# Designing a nanobody against a Brevibacterium cold-shock domain protein

The target is a cold-shock DNA-binding domain protein from Brevibacterium. Its site is mostly a face of beta strands with exposed aromatic side chains, bordered by charged loops. The binder is a nanobody (VHH).

Target sequence: MPVGRVKWFDQEKGFGFVTSDEGDMFLHQTALPDGVKVAPGTRLEFDVVDGRRGKQVLKARLIDAVKRNRDPKKTADMIDDVITLLEDTSAGLRQGRFPDPVFSNKVAEVLRHIADDLEG

Starting nanobody: EVQLVESGGGLVQTGGSLRLSCTASGSISRFLGMGWYRQVPGTQYELVAGISSSGSTYYEDSVKGRFTISRDNAKNTLYLQMNSLKPEDTGMYYCAGMDEEILEASWGQGTQVTVSS

Modelled complex:
């Protein structure tokens, strides 16, 4: 199942664009469950079919990150860990050095996870 | 069935400009929205700019401020004005529209844009 985000949506016309793992696609409101409204950034899971040039959305569903089981203690532990990593990163940056790409990508991933947890 | 035909592509130097046109065989007002997509072979289609039938526009961050999408309903033509072109803008550009009646995308055949250093 491809996943992605709404890039833009015209509420009056019931039409917009989404980005996804399989490229950018049109989204029409009839592909959404009745009464569901979307906005730029809304996360969706798609049923797709092959179109003439790339994939076409057949159905879309909200990905409800709010109902995810969050554990404040685990989130706090991640924050404590990343503080240490960021202190080291900051020291290196002040001396004109970026971390190696593997390390940088791991820190960014943890930061995104923490951000998701805090937003609920 | 409405057919879309792109034109205006070509070879241009970095910093140059091109204006792409997309002419429909019927009225473009039947599309809920239209957009310009680009692709380098072997990659996925990227939406560059979009416009709804209400006139609202969307631009990908990498082209914002440089590209302008517009339409002329009287001429059944969608335009993309591309300014300050960069080598990264090179690709095949496709006009596409979401047909209100069949709820499927109609695509043109593409026009090549090549930006040389």
């Amino acid at each position: 199942m491809p996943v992605g985000r709404v890039k833009w949506f015209d509420q009056e016309k019931g039409f917009g664009f989404v980005t996804s793992d399989e490229g950018d696609m049109f989204l029409h409101q009839t592909a959404l469950p009745d009464g569901v409204k979307v906005a730029p950034g809304t996360r969706l899971e798609f049923d797709v079919v092959d179109g003439r040039r790339g994939k076409q959305v057949l159905k879309a569903r909200l990905i409800d990150a709010v109902k995810r089981n969050r554990d404040p203690k685990k989130t706090a532990d991640m924050i404590d860990d990343v503080i240490t990593l960021l202190e080291d990163t900051s020291a290196g940056l002040r001396q004109g050095r970026f971390p190696d790409p593997v390390f940088s990508n791991k820190v960014a991933e943890v930061l995104r996870h923490i951000a998701d947890d805090l937003e609920g | 069935e409405v057919q879309l035909v792109e034109s205006g592509g070509g070879l241009v130097q970095t910093g140059g400009s091109l204006r792409l046109s997309c002419t429909a065989s019927g009225s473009i007002s039947r599309f809920l929205g239209m957009g310009w997509y680009r692709q380098v072979p072997g990659t996925q289609y990227e939406l560059v700019a979009g416009i709804s039938s209400s006139g609202s526009t969307y631009y990908e961050d990498s082209v914002k401020g440089r590209f302008t999408i517009s339409r002329d309903n009287a001429k059944n033509t969608l335009y993309l004005q591309m300014n300050s072109l960069k080598p990264e803008d090179t690709g095949m550009y496709y006009c596409a529209g979401m047909d209100e009646e069949i709820l499927e995308a109609s695509w043109g055949q593409g026009t090549q844009v090549t930006v040389s250093s």

Numbering runs sequentially along each chain and follows no antibody scheme. Every structure and binding outcome here is computed rather than measured.

On the target, the strands carry W8, F15, F17, F26 and H28 alongside K7, D10 and D24, while the loops supply K13, R52 and R53. The starting nanobody sets CDR2 against target W8 and D10, and CDR1 and CDR3 over target F15, F26 and H28. Its framework meets target D24 and R53. This design is the current lead until a variant outranks it.

## 1. T57->L/Y58->E

Built from the starting design, the T57->L/Y58->E variant is predicted to be the weaker binder. In CDR2, Y58 lies against target K7 and W8, while T57 only grazes the tryptophan. The variant cannot be placed reliably, so its contacts are unknown. Losing the aromatic ring is a plausible cost, though the edits are not tested apart.

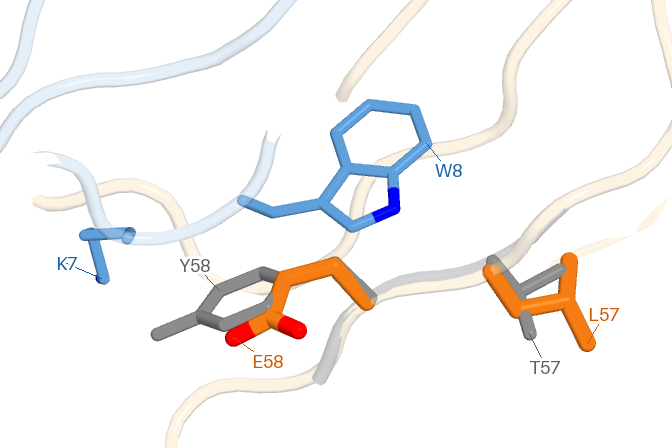
Y58->E and T57->L near target K7 and W8, with old side chains gray, new ones orange and target residues blue. Throughout, dashed lines are the polar contacts of just the one model drawn; only those that persist from model to model count as bonds in the text.

## 2. G33->E/S52->K

By the model's reckoning, G33->E/S52->K binds far more weakly than the current lead, with no dependable binding mode. G33 in CDR1 sits just off target F15 and F26. S52 in CDR2 touches target W8 and hydrogen-bonds to target D10. Either long, charged replacement may crowd the interface, even though lysine could in principle pair with aspartate.

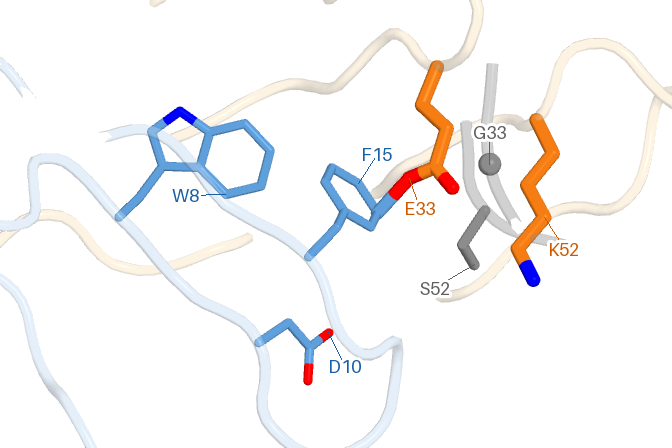
S52->K and G33->E with target W8, D10 and F15.

## 3. S53->Y/S54->Y

Computed scoring places S53->Y/S54->Y below the current lead. Both CDR2 serines lie near target K13, and S54 hydrogen-bonds to target D10. The variant's pose is unresolved, but bulky tyrosines may fit this polar edge poorly or displace that bond.

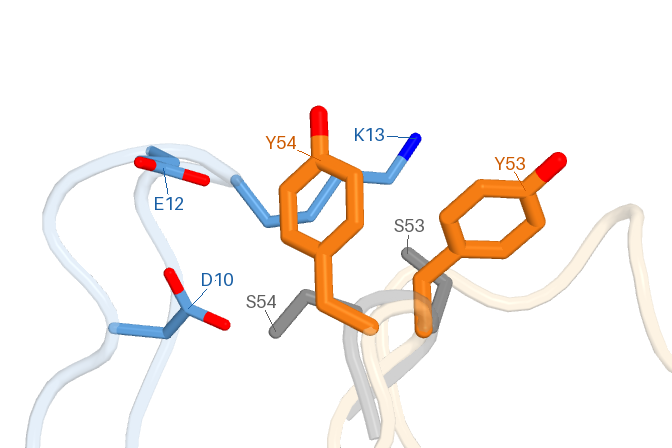
S54->Y and S53->Y beside target D10, E12 and K13.

## 4. L32->V

When you put L32->V into the binder, predicted affinity rises, and the variant becomes the current lead. This CDR1 side chain keeps its contact with target F15 but trades target H28 for K13. The shorter, branched valine may sit more comfortably beside the aromatic face. Elsewhere, binder L103 reaches target T30, while binder S52 leaves target W8 and binder Q109 loses its hydrogen bond to target R53.

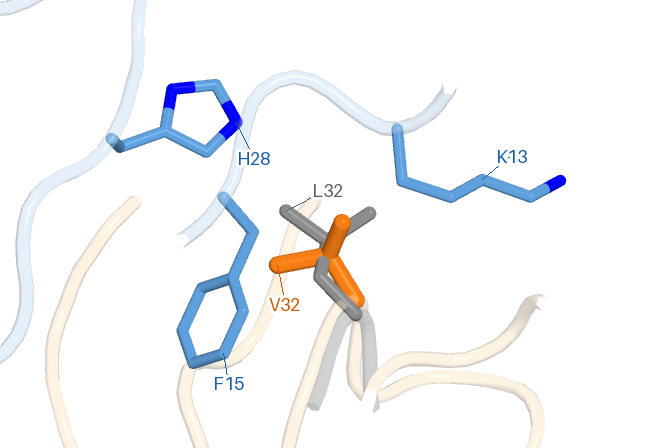
L32->V among target K13, F15 and H28.

## 5. G33->L

For this binder, G33->L is predicted to hinder binding severely, and no convincing complex emerges. Glycine makes only faint contact with target F15 and F26, but its lack of a side chain probably lets those rings come close. That reading also fits step 2.

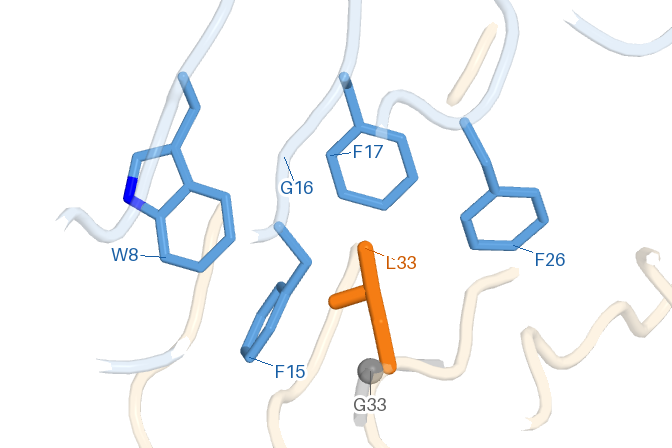
G33->L facing target W8, F15, F17 and F26.

## 6. A105->S

Built from the current lead, A105->S is modelled as the stronger binder and is carried forward. Alanine and serine both rest on target F26 from CDR3. Elsewhere, binder S52 regains target W8 and binder M98 reaches target H28. The hydroxyl shows no hydrogen bond to the target, so the benefit may come indirectly through loop positioning.

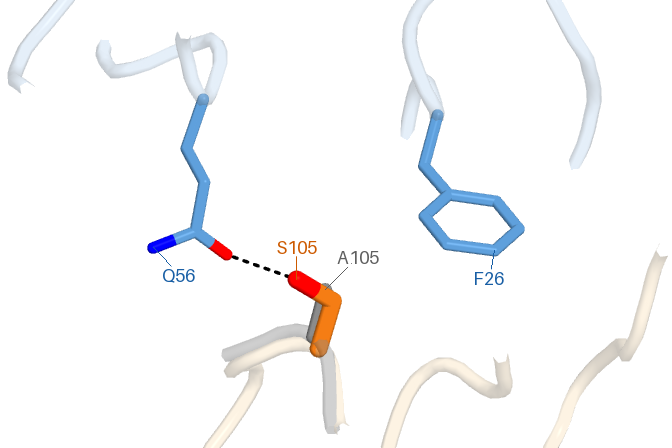
A105->S next to target F26 and Q56.

## 7. S56->G

The model rates S56->G about as good a binder as the current lead, which stays in place. Removing this CDR2 side chain leaves only a glancing contact with target W8, suggesting that the serine's packing contributes little.

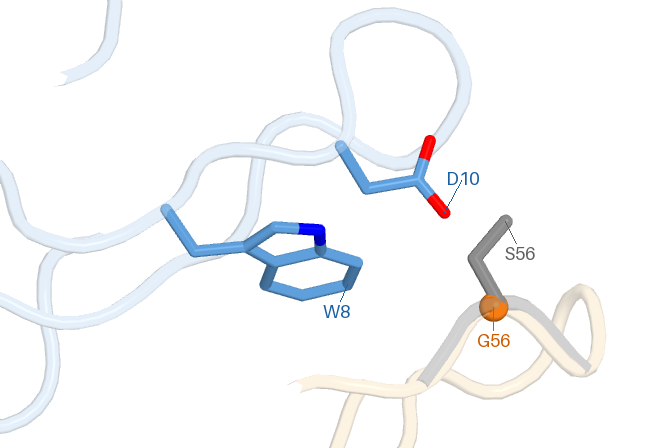
S56->G near target W8 and D10.

## 8. M98->L/L103->V

Computed scoring places M98->L/L103->V above the current lead, and both CDR3 edits are kept. L98 covers target F15, F26 and H28, as methionine does. V103 holds target H28, gives up target T30 and adds a backbone hydrogen bond to target Q56. Binder E1 also gains a salt bridge with target R52. The less flexible leucine and the new polar contacts could each help, and neither edit can be credited alone.

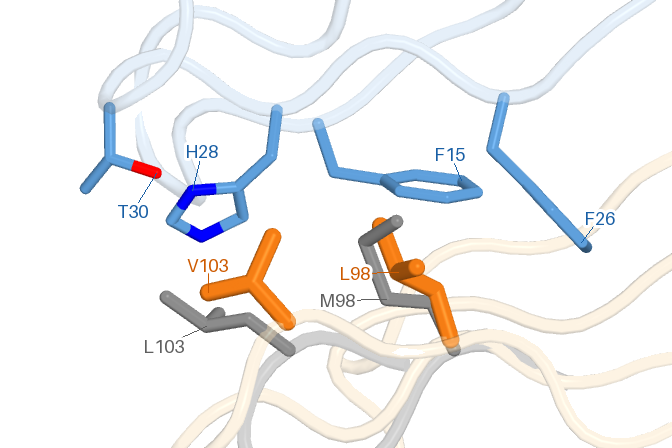
M98->L and L103->V against target F15, F26, H28 and T30.

## 9. L98->V

With L98->V in the binder, predicted affinity falls sharply. Valine retains target F26 but loses target F15 and H28, apparently being too short to span the rings. The salt bridge to target R52 also goes, as does the packing of binder V32 on target K13 and binder Y37 on target F17. A new contact between binder E104 and target Q56 does not compensate.

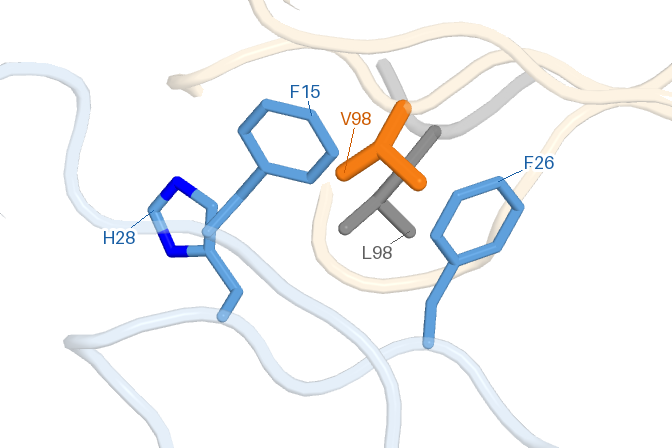
L98->V with target F15, F26 and H28.

## 10. L98->F/S105->G

L98->F/S105->G is expected to hinder binding greatly relative to the current lead. F98 meets target F17 and F26, leaving target F15 and H28, and G105 has no lasting contact. Neighbours rearrange too: target F26 loses binder Y37 and gains binder V32, and the salt bridge to target R52 breaks. The large ring may fit badly, or glycine may loosen CDR3.

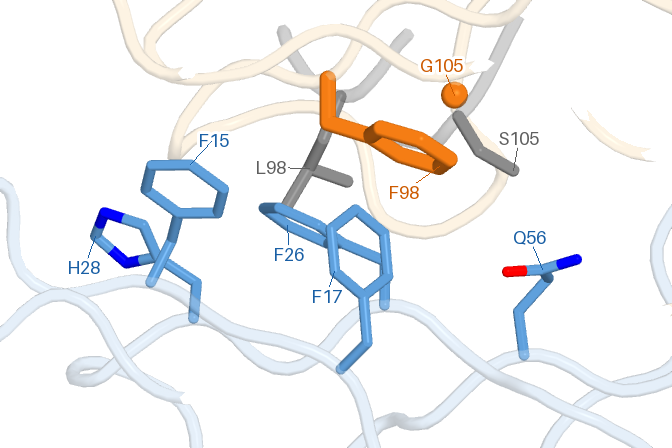
L98->F and S105->G among target F15, F17, F26 and H28.

## 11. T57->Q/L98->I

Made from the current lead, T57->Q/L98->I is predicted to be much the weaker binder. Binder position 57 only brushes target W8 either way. I98 keeps target F15 and F26 but misses target H28, and binder S52 slips off target W8. Branching near the backbone, as with valine, is the likelier problem, although this pair does not isolate it.

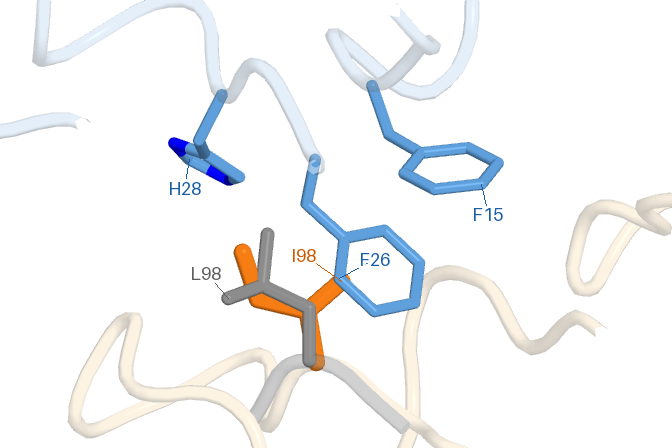
L98->I beside target F15, F26 and H28.

## 12. S56->N

By the model's estimate, S56->N binds about as well as the current lead, so serine stays. Asparagine still lies on target W8 and adds a hydrogen bond to target D10, while binder S52 loses the tryptophan. These changes may cancel, or the new bond may do little more than replace one to water.

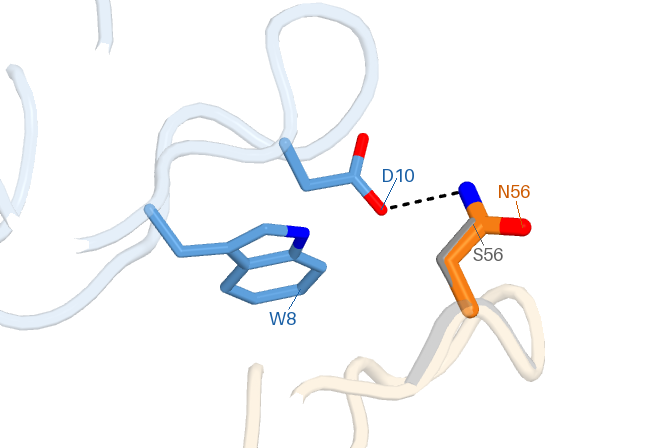
S56->N with target W8 and D10.

## 13. S54->D/G97->D

Computed scoring puts S54->D/G97->D far below the current lead, without a trustworthy pose. D54 would bring a negative charge beside target D10, the serine's hydrogen-bond partner. In CDR3, D97 would add bulk and charge where glycine skims target F26. Either could account for the result.

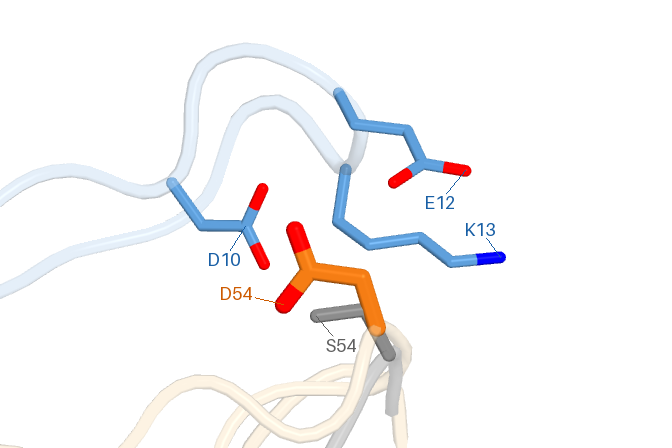
S54->D near target D10, E12 and K13, with the variant overlaid on the earlier design's pose.

## 14. T57->V/S105->R

When T57->V/S105->R goes into the current lead, modelled affinity drops steeply. V57 still only grazes target W8, R105 still touches target F26, and binder Y45 loses target G54. These modest changes do not explain so large a drop, though arginine may be unwelcome near the target's basic loop.

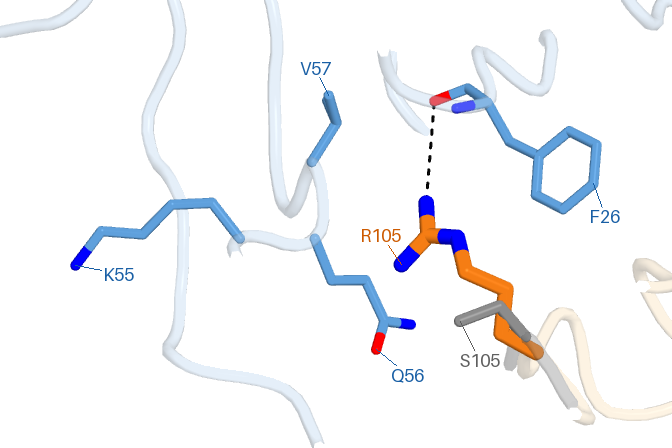
S105->R beside target F26, K55, Q56 and V57.

## 15. Y58->V/G97->F

Y58->V/G97->F is predicted to hinder binding heavily, and the variant's placement is uncertain. Valine removes the ring that lies along target K7 and W8, while phenylalanine adds one where there may be little room beside target F26. Their shares of the loss are unknown.

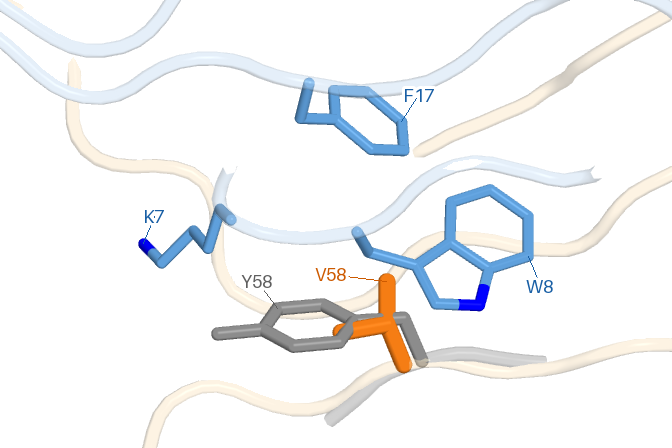
Y58->V near target K7, W8 and F17.

## 16. G97->I

Built from the current lead, G97->I is computed to be by far the weaker binder, with no reliable docked structure. This lone, uncharged edit suggests that bulk is enough to disturb the fit near target F26, consistent with steps 13 and 15. CDR3 may also need a backbone shape that glycine allows.

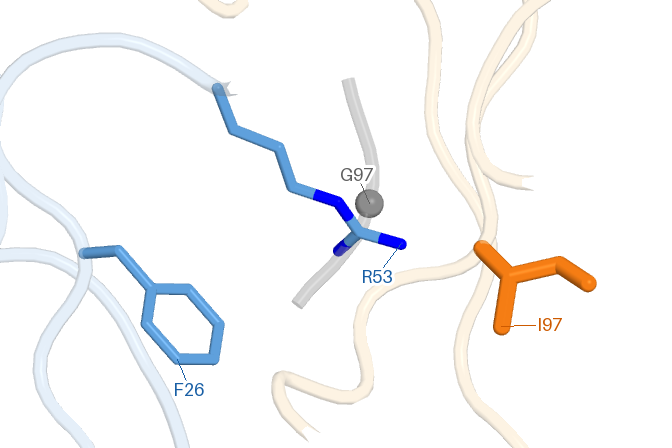
G97->I with target F26 and R53.

## What the target wants from a binder

The best design comes from step 8 and carries L32->V/M98->L/L103->V/A105->S. It is predicted to bind far better than the start, with moderate confidence in the modelled interface.

Final nanobody: EVQLVESGGGLVQTGGSLRLSCTASGSISRFVGMGWYRQVPGTQYELVAGISSSGSTYYEDSVKGRFTISRDNAKNTLYLQMNSLKPEDTGMYYCAGLDEEIVESSWGQGTQVTVSS

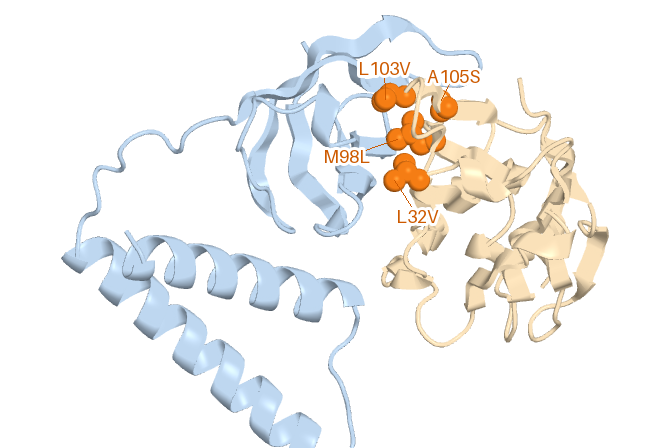
The final complex, with the target pale blue, the binder pale orange and side chains that differ from the start as orange spheres.

The predictions favor compact side chains over the target's aromatic face. Leucine at binder position 98 spans target F15, F26 and H28, whereas variants with valine, isoleucine or phenylalanine there lose part of that reach and fare far worse. Around it, the favored binder has valine at 32 and 103 and serine at 105. Glycine is preferred at 33 and 97, where sparse contact does not appear to mean spare room.

In CDR2, the predictions support keeping the small hydroxyl-bearing S52 and S54 for target D10, and aromatic Y58 for target K7 and W8, though that evidence comes from paired edits. Binder position 56 tolerates glycine and asparagine. The unedited framework carries the rest: binder Y37, Q44, Y45 and L47 gather around target D24, while binder E1, Y94, W107 and G108 engage target R52 and R53.

On these predictions, the clearest things to avoid are adding side chains at the binder's G33 and G97 and shortening its L98. Bulk or charge at binder positions 52, 54 and 105 is also suspect.